Scientist: The target is 50S ribosomal protein L7ae from Bacillota: MKNRNSEAGKFYSYLGLAMRAGRVVSGEDAVESAARRGKVQLLIVAEDASENTRRKFSALARSYRIPEVISGKKELLGQAMGRAPRAVVGVTDRGFARMLSESVQGSVQENDEE

The starting minibinder is: SEELERKISEYIEIYKELLERYQAFLEIVRRNPGDKGITERARAQAEAIESKMDKVLKEIVELEEEIKAQ

Co-folded model of the target and the binder:
Amino acid sequence: MKNRNSEAGKFYSYLGLAMRAGRVVSGEDAVESAARRGKVQLLIVAEDASENTRRKFSALARSYRIPEVISGKKELLGQAMGRAPRAVVGVTDRGFARMLSESVQGSVQENDEE
Amino acid sequence: SEELERKISEYIEIYKELLERYQAFLEIVRRNPGDKGITERARAQAEAIESKMDKVLKEIVELEEEIKAQ
């Protein structure tokens, strides 16, 4: 059984599950509003997001003490949610946020032994 | 498979219902800060629901992994 796709595929698959559960907001305005109301449990910023977007949402994450991951491509994040490409995604559920964060951290730990 | 997708959809609906109830009990706690009888019971109910939510989430993930393994 080949499992290479399962590591990267888990992240996008879990994002799709979170979207089906109604526990995702996406787009800069929606994510910012949800963050200000304390609803965002994990902030996902695309690897290919613009520098301006990354800077803005890194500052937002710090201000509201929201865990942030830089993971996924805009096109694939959108595809996982059944939407157009998305640079920014907010996960509003504690359980899904943990699973998504762990899928990124496991991948980084495994691949980032430099 | 259509059967696994149907099960996932059913569990997602259960998860959403549990989340609504969980949030309702937390609201009771928030609105009654000086009443330990009410808040202790509401917190206990929220904890029980949270435990059920964790189990349902695990089932959803296992079903999704099963689909991806096909």
């Amino acid at each position: 059984m080949k499992n290479r796709n399962s590591e990267a595929g888990k992240f996008y698959s879990y994002l799709g599950l979170a979207m089906r559960a109604g526990r995702v907001v996406s787009g800069e305005d929606a994510v910012e509003s949800a963050a200000r109301r304390g609803k965002v449990q994990l902030l996902i910023v695309a690897e290919d997001a613009s520098e301006n977007t990354r800077r803005k949402f890194s500052a937002l994450a710090r201000s509201y003490r929201i865990p942030e991951v830089i993971s996924g491509k805009k096109e694939l994040l959108g595809q996982a949610m059944g939407r157009a490409p998305r640079a920014v995604v907010g996960v509003t559920d504690r359980g899904f946020a943990r699973m998504l964060s762990e899928s990124v951290q496991g991948s980084v730990q495994e691949n980032d032994e430099e | 498979s259509e059967e696994l997708e149907r099960k996932i959809s059913e569990y997602i609906e259960i998860y959403k219902e549990l989340l609504e109830r969980y949030q309702a009990f937390l609201e009771i706690v928030r609105r009654n800060p000086g009443d330990k009888g009410i808040t202790e019971r509401a917190r206990a109910q929220a904890e029980a629901i949270e435990s059920k939510m964790d189990k349902v989430l695990k089932e959803i993930v296992e079903l999704e992994e099963e689909i991806k393994a096909q």

Colleague: All structures and binding effects here are predictions from modelled interfaces, not measurements.

Scientist: What does E65I do in the binder's second helix?

Colleague: Predicted binding is weaker. Binder E65 hydrogen-bonds to target Y14, whereas isoleucine finds no lasting partner. A hydrocarbon side chain cannot accept a hydrogen bond from the tyrosine hydroxyl, which probably explains the loss. The starting design remains the parent sequence, on which substitutions are made and against which they are compared.

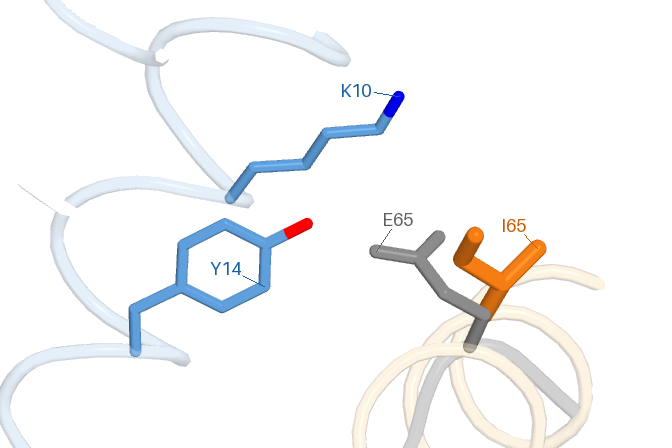
E65I is shown with target K10 and Y14, with the old side chain gray, the new one orange and target residues blue. Dashes in these pictures mark polar contacts in a single prediction; a bond that most other predictions lack is treated as absent in the text.

Scientist: How about E5T with S9R, in the first helix?

Colleague: That design has much weaker predicted binding. In the parent sequence, binder E5 forms a salt bridge with target R20, and binder S9 hydrogen-bonds to the same arginine. The variant cannot be placed reliably, so its contacts are unknown. Removing a negative charge and adding a positive one beside R20 is plausibly unfavorable, though the two effects cannot be separated.

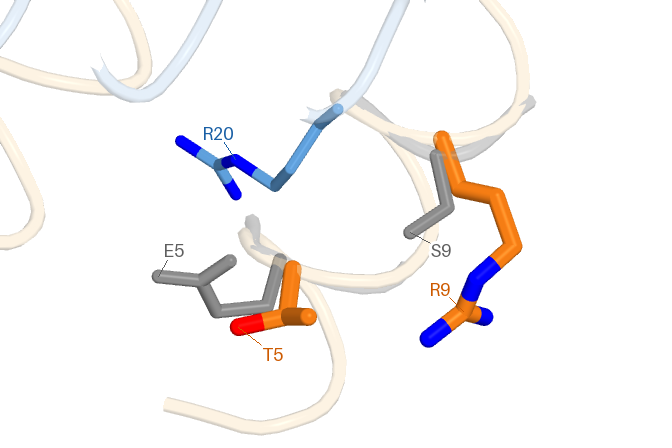
E5T and S9R are shown with target R20.

Scientist: And L19F together with E64D?

Colleague: Predicted binding is stronger, and this becomes the parent sequence. In the first helix, binder F19 rests against target R23 as leucine does, and its ring may offer the arginine a broader surface. In the second, the shorter D64 keeps the hydrogen bond to target S13 and the packing against L17, but no longer packs against S13. Either substitution, or both, could supply the gain.

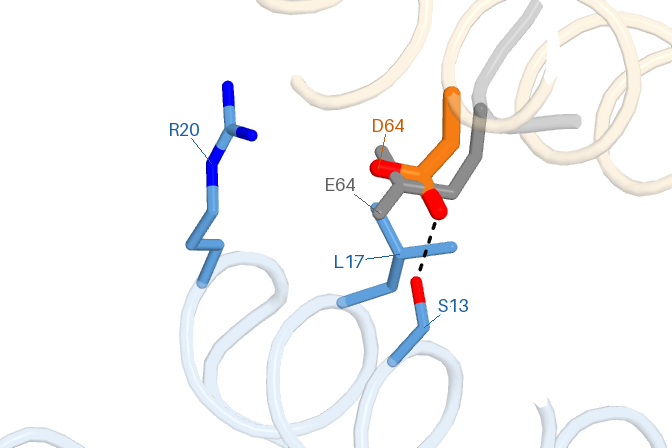
E64D is shown with target S13, L17 and R20.

Scientist: What happens with S9Y and K16F?

Colleague: They make predicted binding much weaker, so neither is kept. In the current parent sequence, binder S9 only grazes target R20, while binder K16 lies against target A21. The variant has no trustworthy bound arrangement. Two bulky rings may crowd this face of the first helix, but there are no new contacts to confirm that.

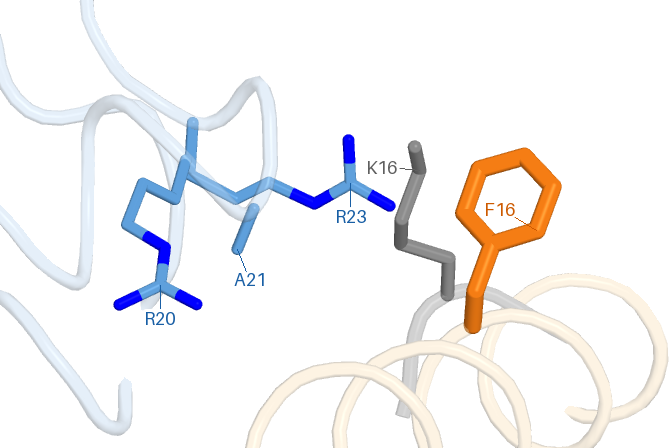
K16F is overlaid on the parent sequence's pose, with target R20, A21 and R23.

Scientist: Suppose the design combines I8Y, E50A, E62S and D64L.

Colleague: Binding is predicted to be much weaker, and the parent sequence stays. Binder I8 lightly brushes target L17 and R20, binder E50 forms a salt bridge with target R94, and binder E62 has no regular partner. The substitutions remove three acidic groups, including the one at D64 that bonds to target S13. Losing those polar interactions could matter, but the variant's placement is uncertain and no single substitution can be blamed.

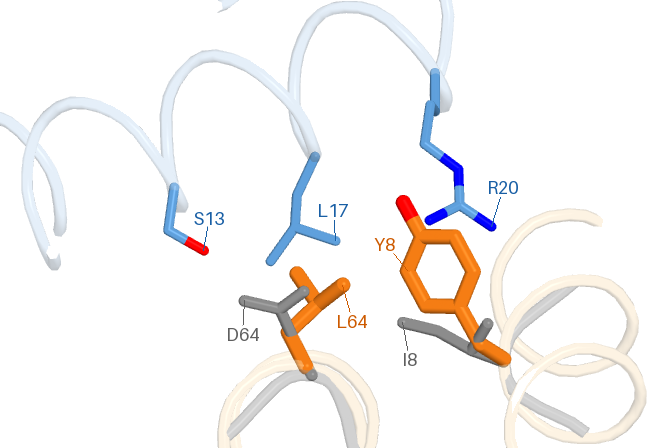
D64L and I8Y are overlaid on the parent sequence's pose, with target S13, L17 and R20.

Scientist: What about S9D alone?

Colleague: Predicted binding is essentially unchanged. Aspartate turns serine's marginal contact with target R20 into a salt bridge, yet brings no clear benefit. The cost of taking water away from the charged groups may offset their attraction. The parent sequence keeps S9.

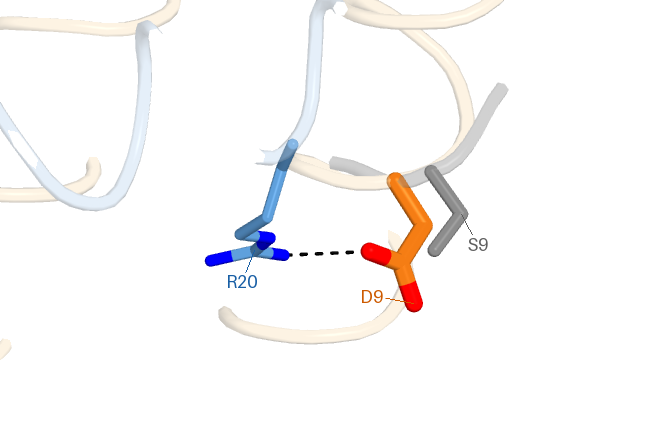
S9D is shown with target R20.

Scientist: How does F19P fare?

Colleague: Much weaker binding is predicted, so F19 stays. Phenylalanine packs against target R23, while proline makes no persistent contact. Proline also lacks the backbone amide hydrogen used in helical hydrogen bonding, so it may distort the first helix as well as remove a packing surface.

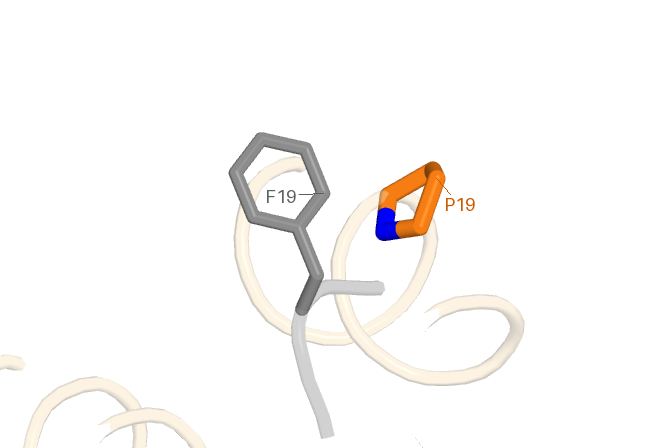
F19P is shown with the old binder overlaid on the new pose, and no target residue near enough to draw.

Scientist: What do I12L and K16E do together?

Colleague: They weaken predicted binding and are set aside. Binder L12 touches target R20 and A21, just as I12 does. At binder position 16, packing against target A21 gives way to a salt bridge with R23. Leucine's different branching may fit less well, or the lost lysine packing may matter. In either case, the new charge pair is not enough to improve the design.

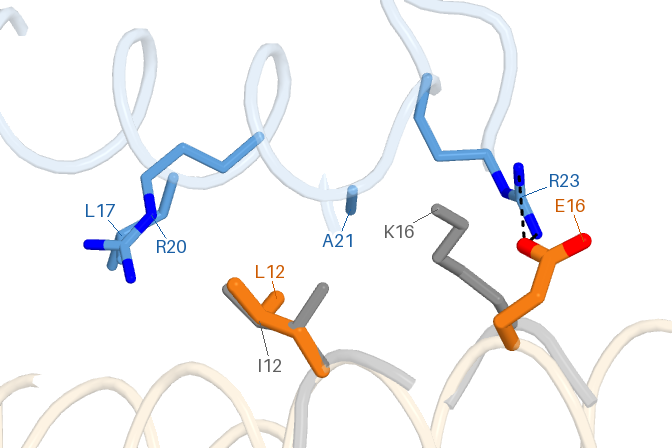
I12L and K16E are shown with target L17, R20, A21 and R23.

Scientist: And the combination of Y15N, L57Y, I60M and V61L?

Colleague: Predicted binding is far weaker, and none carries forward. Binder Y15 hydrogen-bonds to target D93 and packs against D93 and F96. On the second helix, L57 covers target G95, F96 and M99, I60 meets target L17, and V61 meets target Y14 and M99. No dependable pose emerges for the variant. Reshaping so much of this largely hydrophobic patch probably spoils the fit, although individual contributions are unresolved.

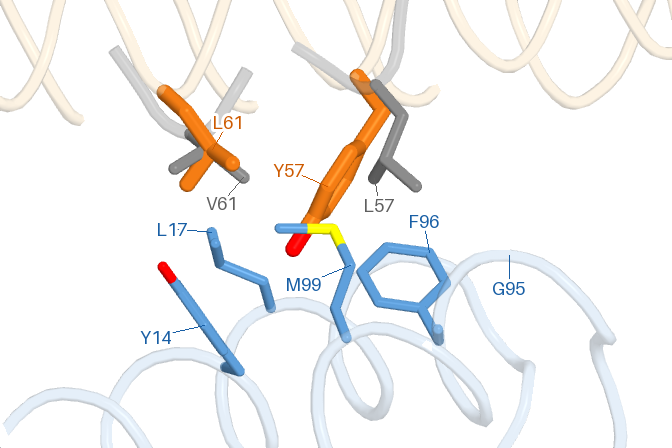
L57Y and V61L are overlaid on the parent sequence's pose, with target Y14, L17, G95, F96 and M99.

Scientist: What is the effect of I8D?

Colleague: It leaves predicted binding much weaker. Binder I8 makes only glancing contact with target L17 and R20, and aspartate gains a salt bridge to R20, so the contacts alone do not explain the drop. Isoleucine may help the binder's helices pack together, or a charge may be costly so near the hydrophobic L17. I8 is retained.

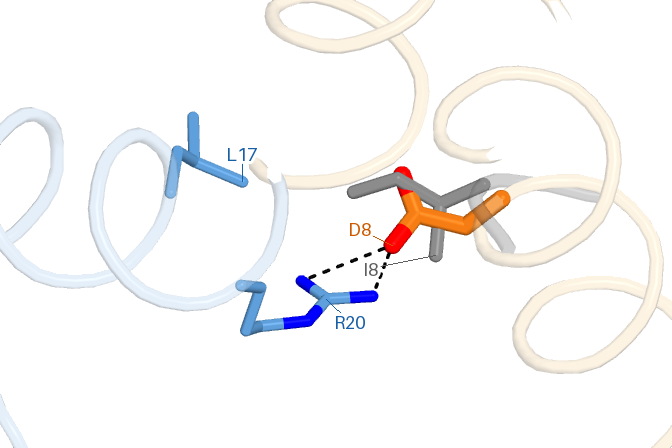
I8D is shown with target L17 and R20.

Scientist: How does a design with S9D, F19H, Y22K and E59K compare?

Colleague: Its predicted binding is stronger, so all four enter the parent sequence. Binder D9 forms a salt bridge with target R20, which serine scarcely reaches. Binder H19 keeps the packing against target R23 and adds a hydrogen bond to it. Y22K gives up a faint contact with target R94, and binder position 59 has no stable target contact before or after. S9D alone makes no clear difference, and this comparison cannot assign the gain to any one substitution.

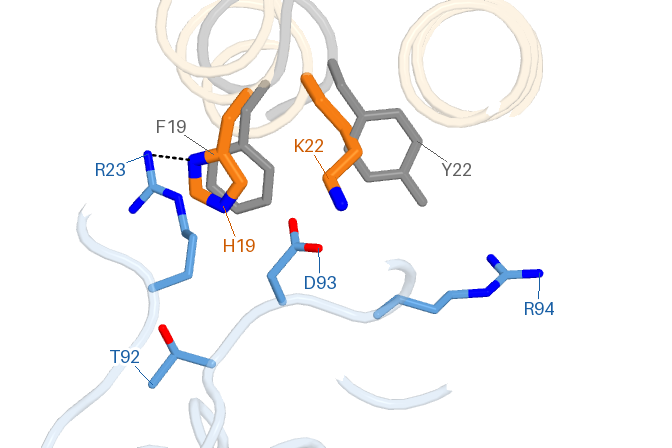
F19H and Y22K are shown with target R23, T92, D93 and R94.

Scientist: From there, what about D9T and D64L?

Colleague: The pair makes predicted binding much weaker and is dropped. Binder T9 offers target R20 a hydrogen bond in place of the salt bridge. Binder L64 packs against target Y14 and L17 but loses aspartate's hydrogen bond to S13. The added hydrophobic contact apparently fails to make up for removing the two carboxylates.

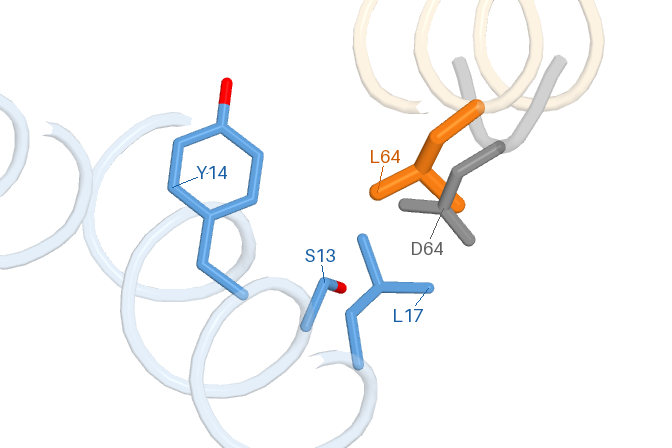
D64L is shown with target S13, Y14 and L17.

Scientist: What follows from Y15E with E65L?

Colleague: Far weaker binding is expected, so the parent sequence stands. Binder E15 gains a salt bridge to target R23, but loses tyrosine's hydrogen bond to D93 and its packing against D93 and F96. It also brings a negative charge close to that target aspartate. Meanwhile, binder L65 loses the hydrogen bond to target Y14. Repulsion and lost contacts may both contribute.

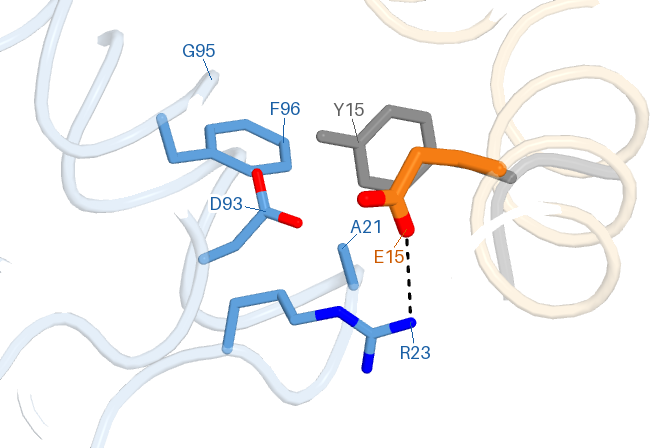
Y15E is shown with target A21, R23, D93, G95 and F96.

Scientist: And D64I by itself?

Colleague: Predicted binding becomes much weaker, and D64 is kept. Isoleucine still packs against target L17, but the hydrogen bond to target S13 disappears. This single substitution suggests that the position needs a hydrogen-bond acceptor, which both glutamate and aspartate provide. The two designs containing D64L fit that reading.

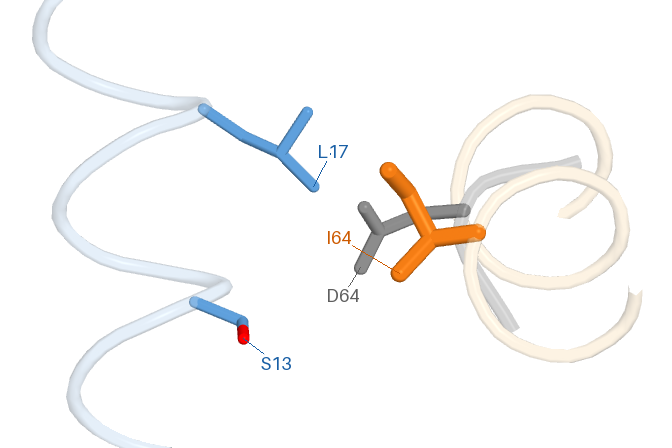
D64I is shown with target S13 and L17.

Scientist: What does H19F do?

Colleague: It strengthens predicted binding and joins the parent sequence. Phenylalanine gives up histidine's hydrogen bond to target R23, but packs against both R23 and D93. Broader packing seems to be worth more here than that bond. This also suggests that the earlier gain comes from some combination of S9D, Y22K and E59K rather than from histidine.

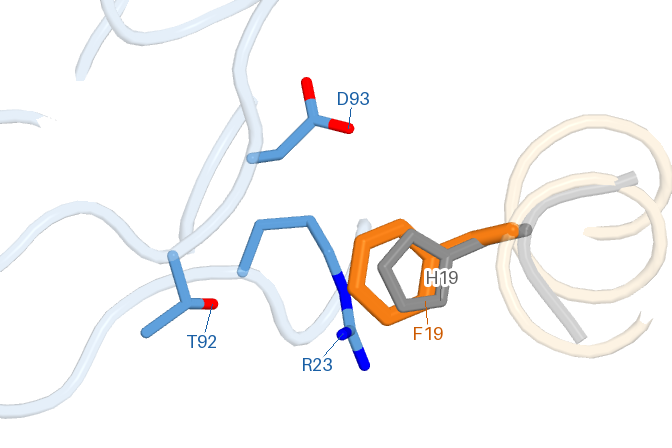
H19F is shown with target R23, T92 and D93.

Scientist: How about D9Y with L57S?

Colleague: Predicted binding is much weaker, so both are left out. Tyrosine cannot reproduce binder D9's salt bridge with target R20, and the small, polar serine is unlikely to replace binder L57 against target G95, F96 and M99. The variant's position on the target is unresolved, and either loss could be responsible.

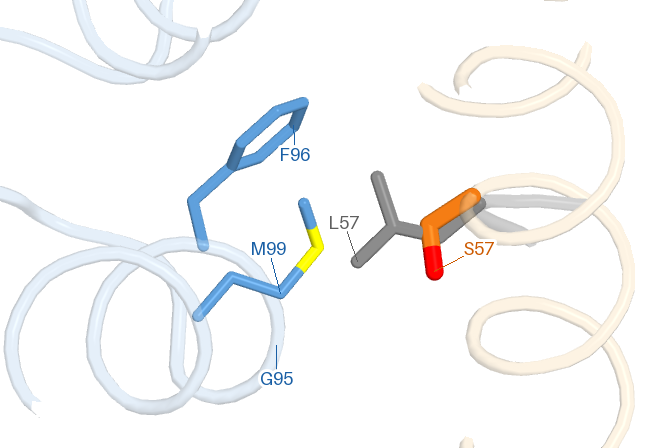
L57S is overlaid on the parent sequence's pose, with target G95, F96 and M99.

Scientist: Which design comes out best overall?

Colleague: The one carrying S9D, L19F, Y22K, E59K and E64D relative to the start. Its predicted binding is much stronger than the starting design's, and its interface is modelled with confidence.

Its sequence is: SEELERKIDEYIEIYKELFERKQAFLEIVRRNPGDKGITERARAQAEAIESKMDKVLKKIVELDEEIKAQ

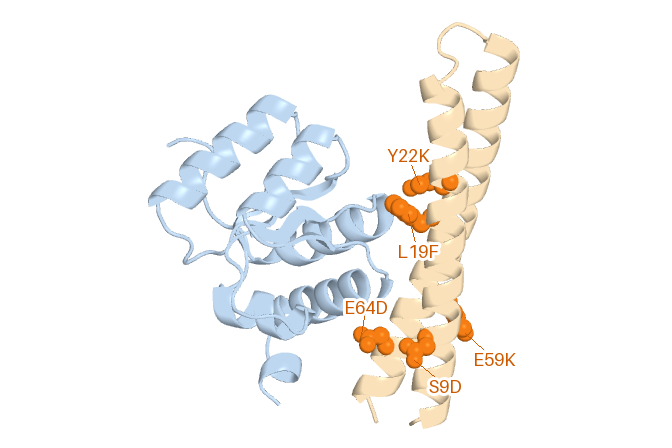
The whole final complex is shown with the target pale blue, the binder pale orange and side chains that differ from the start as orange spheres.

Scientist: So what does this target want from a binder?

Colleague: The predictions favor hydrophobic packing bordered by well-placed polar groups. On the binder's first helix, acidic E5 and D9 pair with target R20, although D9 shows no clear benefit alone. Binder I12 packs against target R20 and A21, and binder K16 against A21. Aromatic side chains suit binder positions 15 and 19, with tyrosine meeting target D93 and F96, and phenylalanine meeting target R23 and D93.

On the second helix, aliphatic L57, I60 and V61 cover the target's Y14, L17, G95, F96 and M99, though none is varied alone. Hydrogen-bonding side chains are favored beside them, with binder D64 reaching target S13 and binder E65 reaching target Y14 in earlier designs. Binder K68 also bonds to S13 in the final model.

The predictions argue against aliphatic replacements at binder positions 64 and 65, proline at 19 and aspartate at 8. Combined substitutions also caution against bulky or positive residues at 9, and against giving up Y15 or L57. An extra salt bridge is no guarantee of stronger predicted binding, especially when it replaces existing packing.